A glycine, the only amino acid with no side chain to cover its backbone, lay on a helix in the binding site of this target, a bacterial protein of the HxlR-like helix-turn-helix family. Facing it was a minibinder of 85 residues. All the structures and changes in binding described here were predicted by computer, and none was measured in a laboratory.

Target sequence: MSAVDCPVRDVLDRIGDKWSTLILGTLAAGPHRFSAVQRTVPDISKRMLTQTFRDLERDGLVARTVFPTKPPSVEYRLTPLGQTILEPLDVLVRWADRSQADIEAARQAFDTAS

Starting binder sequence: SGSPGLARNVAEQFSNLERMLEEARERLRGRPEAARELERLLEELRRLRREFERDHGGSMSESEFLKITVPIWKIYKRMQEVEAQ

That glycine was the target's G25. Binder F65 and T69, on helix 3, rested against it, while Q13, on helix 1, hydrogen-bonded to its backbone. Also on helix 1, N9 bonded to the target's T26 and T40, and E12 paired with its R39. Helix 3 covered a nonpolar stretch of the target that included L22, L86 and V93, and formed salt bridges to its K18, E87 and D97. This design was the first running best, and each trial mutated whichever design held that place.

Trial 1 made the mutation F65Y, and predicted binding was weaker. On helix 3, the phenylalanine had lain against the target's L22 and G25. Tyrosine kept G25 but left L22 and hydrogen-bonded to the target's T26, while binder N9 lost its own bond to T26 and Q13 lost its bond to the G25 backbone. The added hydroxyl may have disturbed polar contacts that were already well arranged.

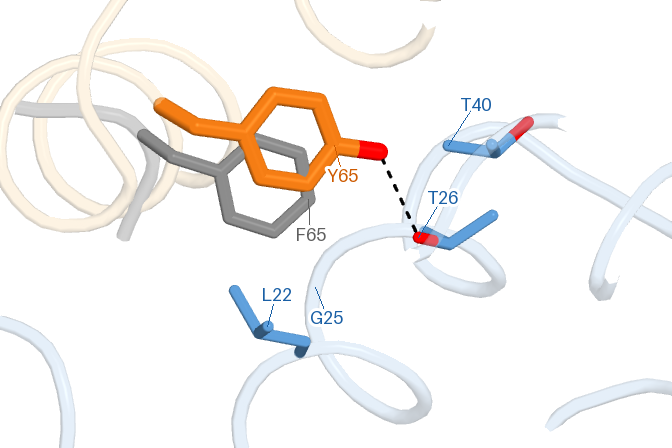
F65Y is shown with the old side chain in gray, the new one in orange and target residues L22, G25, T26 and T40 in blue. Here and below, any dashes link polar atoms that lie close in one sampled model; the text goes by what most predictions agree on, which may be fewer bonds.

Trial 2 combined L6R, E12D and K77L, giving much weaker predicted binding. On helix 1, arginine gave up the leucine's contact with the target's P42 and bonded to the backbone of its T40. Aspartate, one carbon shorter than glutamate, no longer made the salt bridge to target R39. On helix 3, K77 had only grazed target Q83, and leucine found no lasting partner. The helix 1 losses seemed the likelier cause, though neither was tested alone.

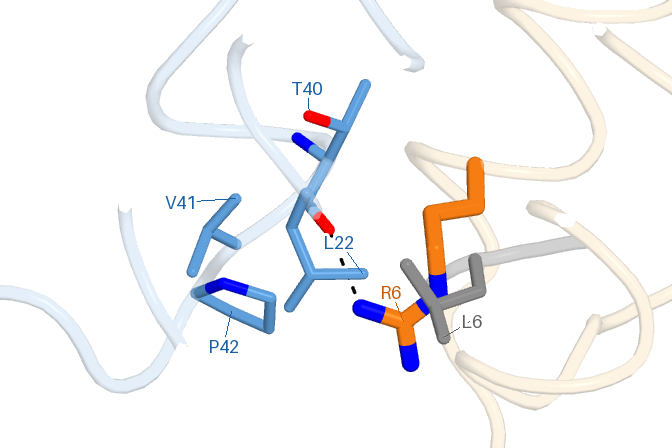
L6R appears beside target residues L22, T40, V41 and P42.

With L17M and E62I in trial 3, predicted binding became weaker. Methionine on helix 1 lost the leucine's faint contact with target A29. On helix 3, isoleucine still sat against the target's K18 and L22, but it could not replace the glutamate's salt bridge to K18. Nonpolar contact alone was probably a poor exchange beside that positive charge.

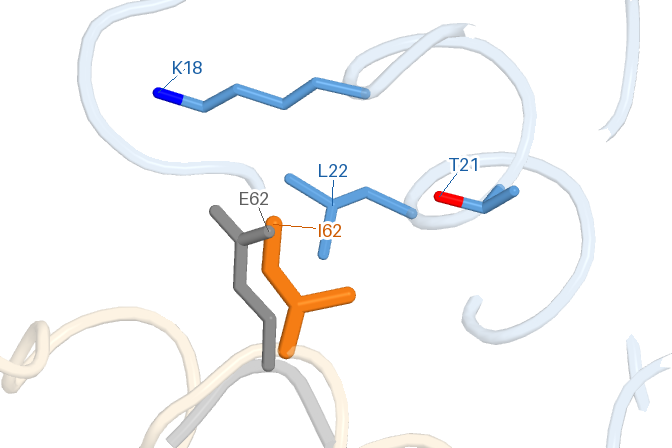
E62I is drawn with the target's K18, T21 and L22.

Trial 4 introduced M20Y, T69V and V70Y, and predicted binding was stronger. On helix 3, Y70 kept the valine's contacts with the target's L86 and D90 and extended to E87. A tyrosine ring can cover both a leucine and the carbon stems of acidic side chains. V69 stayed on target G25, with a methyl in place of the threonine's hydroxyl, while Y20 on helix 1 only brushed target A29 and P31. Binder Q13 also gained bonds to the target backbone at T26, A28 and A29, although some contacts elsewhere lapsed. The credit could not be divided, and all three mutations entered the running best.

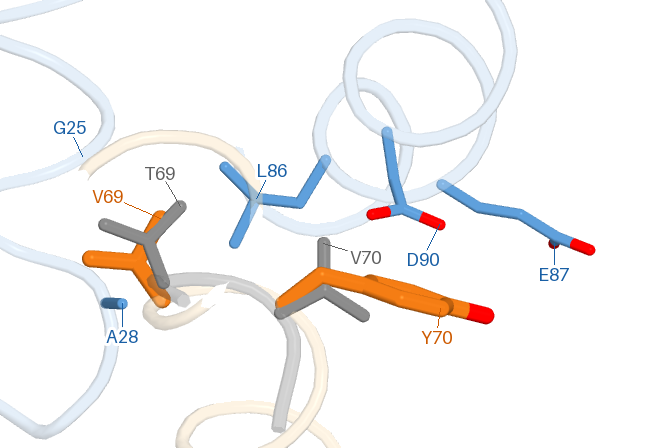
V70Y and T69V are shown with target residues G25, A28, L86, E87 and D90.

Trial 5 applied F65Y to this new running best, and predicted binding came out much weaker. The ring again left the target's L22, and the tyrosine bonded to both the side chain and the backbone of target T26. Meanwhile binder Q13 lost all the backbone bonds it had just gained. In both backgrounds, then, new hydrogen bonds from position 65 apparently came at the expense of those made by a neighbor.

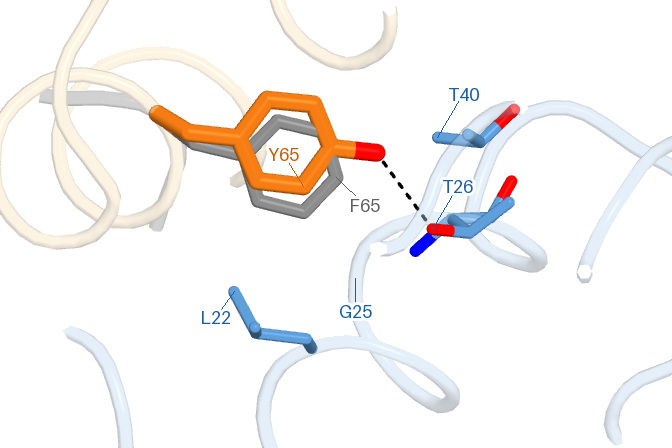
F65Y is seen among the target's L22, G25, T26 and T40.

R8K, in trial 6, left predicted binding about the same. The arginine on helix 1 had only skimmed the target's R39, and lysine made no persistent contact. Exchanging one positive side chain for another at the rim evidently mattered little, and the running best kept R8.

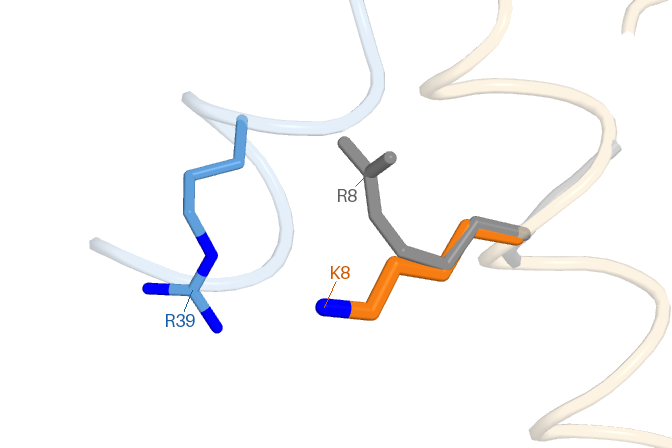
R8K is drawn near target residue R39.

In trial 7, K77R made predicted binding stronger. The lysine on helix 3 had been in marginal contact with the target's Q83, and arginine had no stable partner, so its own contacts did not explain the gain. Farther away, binder L6 settled against target L22 and P42 and N9 recovered its bond to target T26, while Q13 and F65 gave up some contact. R77 was carried forward.

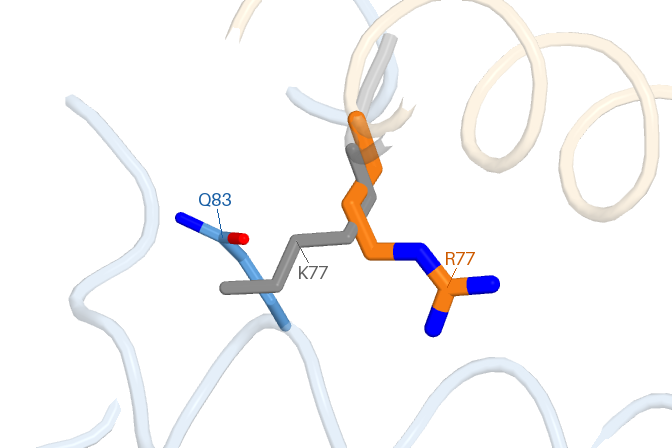
K77R is shown with the target's Q83.

Trial 8 paired N9T with Y70R, and predicted binding was much weaker. The shorter threonine on helix 1 bonded to the side chain of target T40 but lost the asparagine's bonds to T26 and the T40 backbone. The bridge from binder E12 to target R39 also disappeared. On helix 3, R70 formed salt bridges with the target's E87 and D90 but let go of L86. Exposed salt bridges compete with water, which may be why they failed to offset the losses.

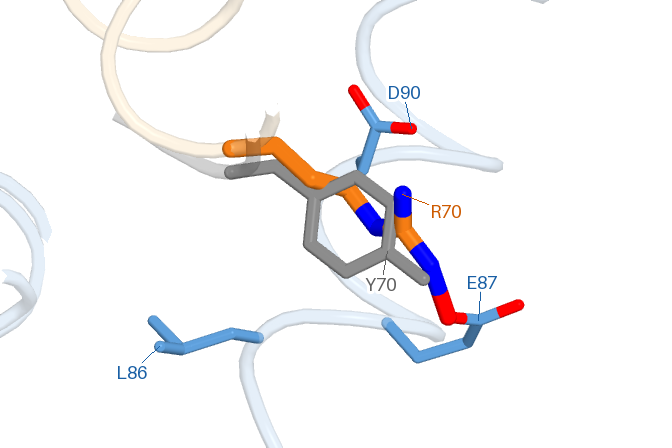
Y70R appears with target residues L86, E87 and D90.

Predicted binding hardly moved with K67R in trial 9. Either side chain reached from helix 3 across the target's V93 and R94 to form a salt bridge with D97. The arginine also lay near the like charge of R94, but otherwise did the same job, and K67 stayed in the running best.

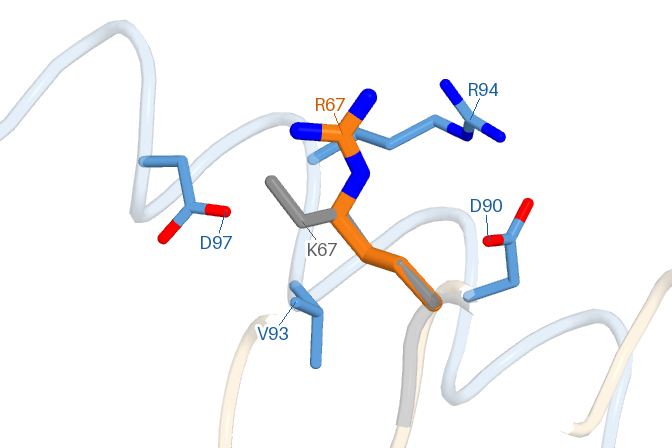
K67R is drawn beside the target's D90, V93, R94 and D97.

Trial 10 brought together L6Y, N16I and K67G, and the result was much weaker predicted binding. On helix 1, Y6 added target T40 to the leucine's contacts with L22 and P42, while position 16 traded a glancing contact with target H32 for one with A29. Glycine at 67 removed the bridge to target D97 and most of the contact with V93 and R94, and binder E62 parted from target K18. Since glycine also tends to destabilize helices, K67G was a plausible but unproven cause.

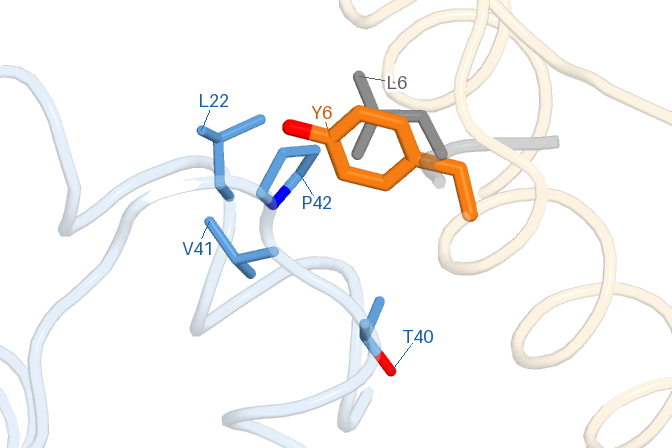
L6Y is shown against target residues L22, T40, V41 and P42.

After S59G and W73N in trial 11, predicted binding was stronger. Position 59, in a binder loop, had no lasting target contact before or after. On helix 3, asparagine kept the tryptophan's contacts with target A28 and L86 and its hydrogen bond to Q83, and added a bond to the A28 backbone. It no longer lay against Q83, but binder R77 now did, and I72 met target A29. A smaller polar residue may have let the helix sit more snugly by this target loop. Both mutations joined the running best, their separate effects unknown.

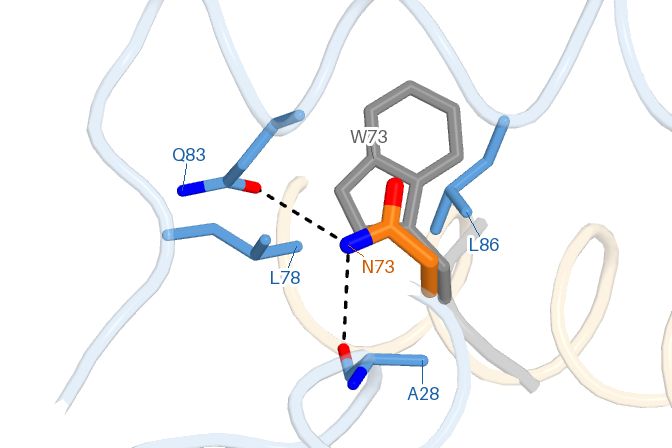
W73N is seen with the target's A28, L78, Q83 and L86.

Trial 12 placed L66W, Y70S and R77S on helix 3, making predicted binding much weaker. Tryptophan kept the leucine's contacts with target T21 and V93 and spread to G25, L86 and L89. S70, however, lost target L86 and E87 and scarcely reached D90, while S77 replaced packing against target Q83 with a hydrogen bond. Binder E62 also lost its pairing with target K18. The wider reach of W66 either failed to repay these losses or itself crowded the interface.

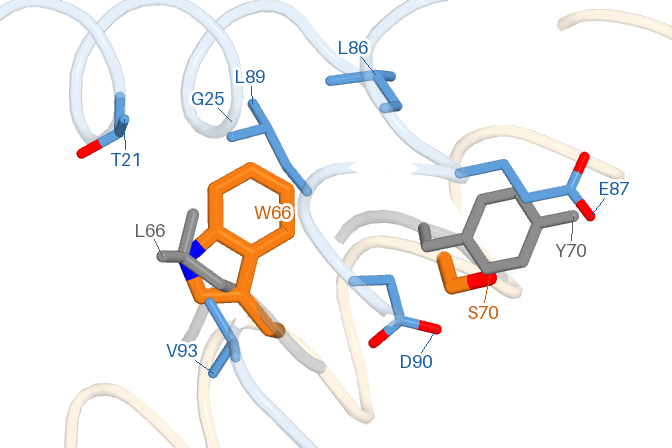
L66W and Y70S are drawn with target residues T21, G25, L86, E87, L89, D90 and V93.

N9T and Y76L followed in trial 13, and predicted binding was much weaker. As in trial 8, T9 bonded to the side chain of target T40 but not to its backbone or to T26, and binder E12 lost its bridge to target R39. On helix 3, L76 touched target A29 but no longer covered G30 as the tyrosine had. The recurring pattern suggested that asparagine helped hold this part of helix 1 in place.

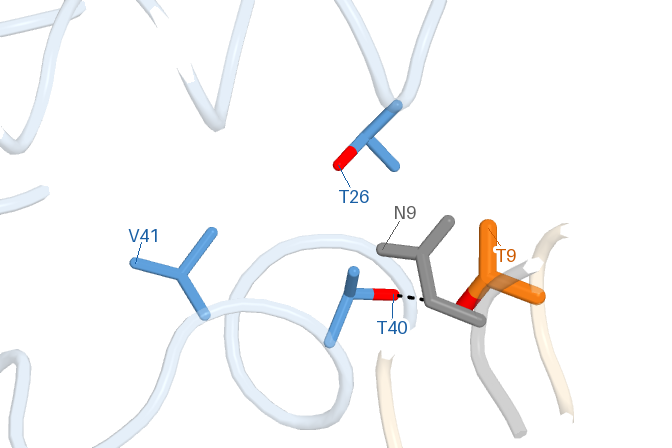
N9T appears beside the target's T26, T40 and V41.

Trial 14 tested G5A with K67R, and predicted binding was essentially unchanged. Alanine, early in helix 1, turned a faint contact with the target's P42 into a firmer one. R67 reproduced the lysine's contacts with target V93, R94 and D97. The extra methyl brought no evident benefit, and neither mutation was kept.

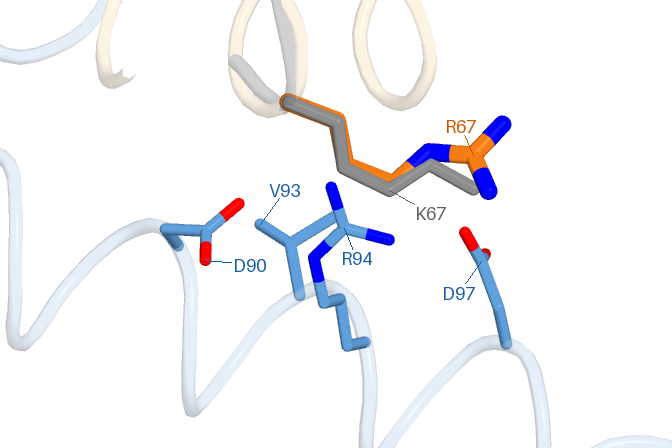
K67R is shown among target residues D90, V93, R94 and D97.

E12Y and I72F, in trial 15, led to weaker predicted binding. Tyrosine on helix 1 lay against the target's H32, A36 and T40, at the price of the salt bridge to R39. On helix 3, phenylalanine reached only target A29, as isoleucine had. Binder E62 also lost target K18, and N73 lost its bond to target Q83. The added aromatic surface seemed to be worth less than the polar pairings that went.

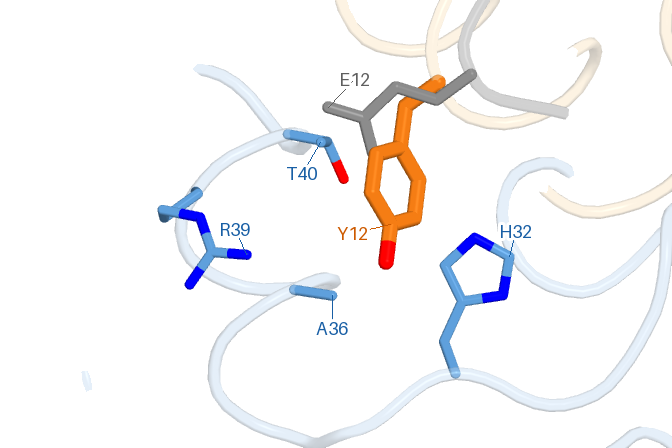
E12Y is drawn with the target's H32, A36, R39 and T40.

Trial 16 made the single mutation Y76Q, for which predicted binding was weaker. Glutamine on helix 3 retained target A29 but lost G30, and on helix 1, N9 lost its bonds to target T26 and the T40 backbone. A flat ring probably suited the exposed alanine and glycine of this target loop better than a flexible polar chain did.

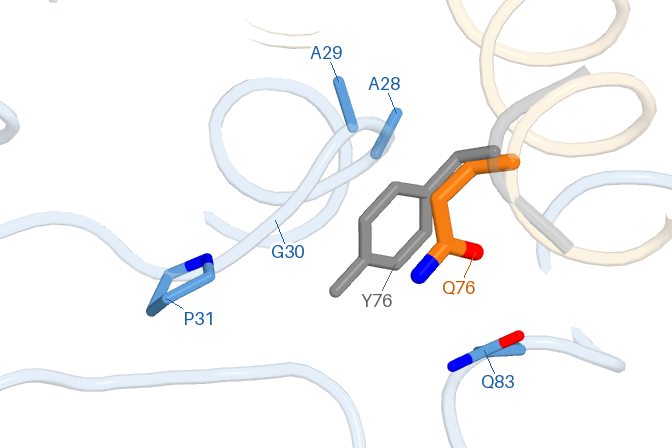
Y76Q is shown by target residues A28, A29, G30, P31 and Q83.

When trial 17 tried Y76F, predicted binding stayed about level. Phenylalanine covered the target's A29 and G30 and also touched Q83. Set beside the glutamine result, this implied that the ring mattered and the hydroxyl was dispensable. The running best retained Y76.

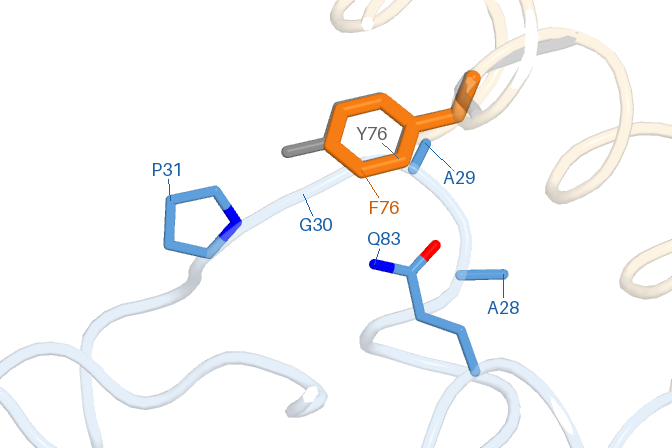
Y76F appears with the target's A28, A29, G30, P31 and Q83.

Trial 18 combined N9F and K67R, and predicted binding turned out weaker. Phenylalanine rested on the target's T26, H32 and T40, but its ring could make none of the asparagine's hydrogen bonds. Nearby, binder E12 lost target R39, and Q13 lost its bonds to the G25 and T26 backbone. R67 kept the lysine's contacts and had been neutral alone, which pointed to N9F as the cause.

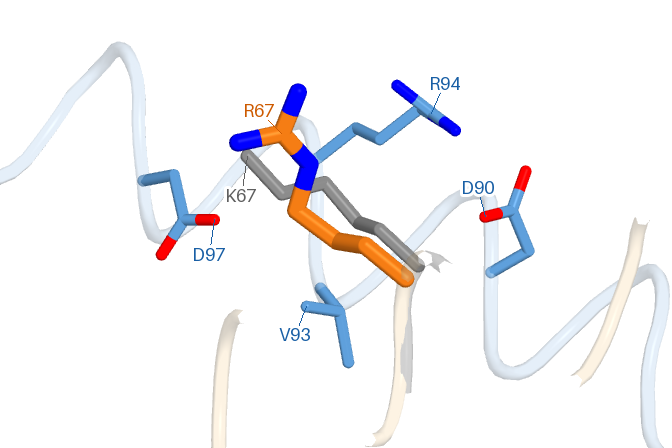
K67R is seen next to target residues D90, V93, R94 and D97.

With N9V, E12R and Y70E in trial 19, predicted binding was much weaker. Valine touched the target's T26 and T40 without hydrogen bonding. Arginine at 12 reversed the charge that had paired with target R39 and found no regular partner. E70 still lay along target L86, E87 and D90, but brought a negative charge close to those two acids. Any of the three could have contributed, and none was kept.

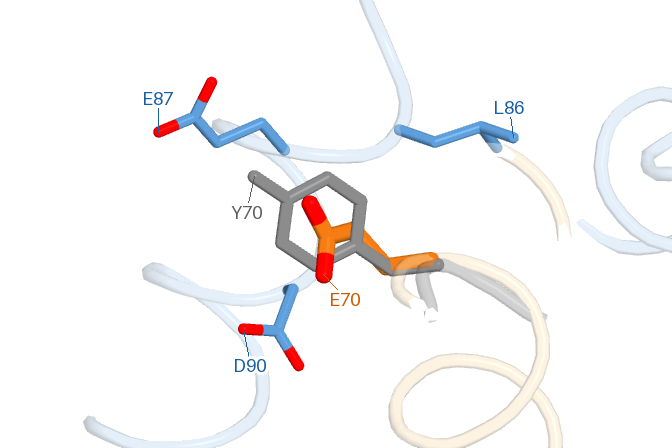
Y70E is drawn against the target's L86, E87 and D90.

The best design overall was the one from trial 11, carrying M20Y, S59G, T69V, V70Y, W73N and K77R. Its predicted binding was much stronger than that of the starting design, and its interface was modelled with confidence.

Final binder sequence: SGSPGLARNVAEQFSNLERYLEEARERLRGRPEAARELERLLEELRRLRREFERDHGGGMSESEFLKIVYPINKIYRRMQEVEAQ

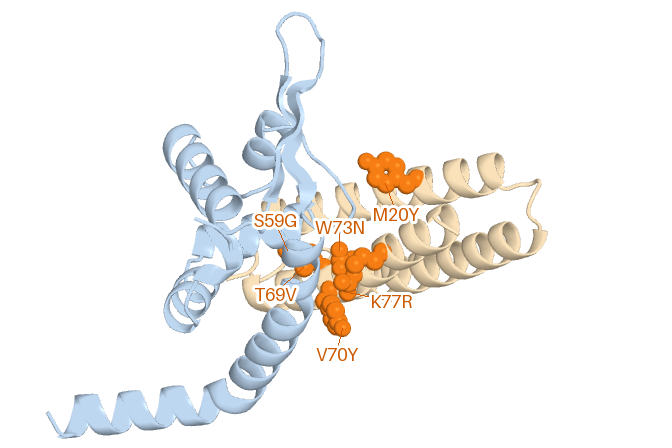
The whole final complex is shown with the target in pale blue, the binder in pale orange and the side chains that differ from the start as orange spheres.

Against this target, the predictions favored a polar face on binder helix 1: asparagine at 9 for the target's T26 and T40, glutamate at 12 for its R39, and glutamine at 13, never itself varied, for the backbone of G25, T26 and A29. On helix 3 they favored phenylalanine at 65 over the target's L22 and G25, tyrosine at 70 across L86, E87 and D90, and an aromatic ring at 76 over A29 and G30. The best design also kept leucine at 66 against target T21 and V93, an acid at 62 for target K18 and a base at 67 for target D97. Arginine was preferred to lysine at 77, whereas valine at 69 and asparagine at 73, like Y70, arrived only in combination with other mutations.

The predictions disfavored tyrosine at binder position 65 and loss of the ring at 76. They also went against every combination that replaced N9 or Y70 or removed the matching charge at 12, 62 or 67. A new contact seldom strengthened predicted binding when it came at the cost of the hydrogen bonds and salt bridges already in place.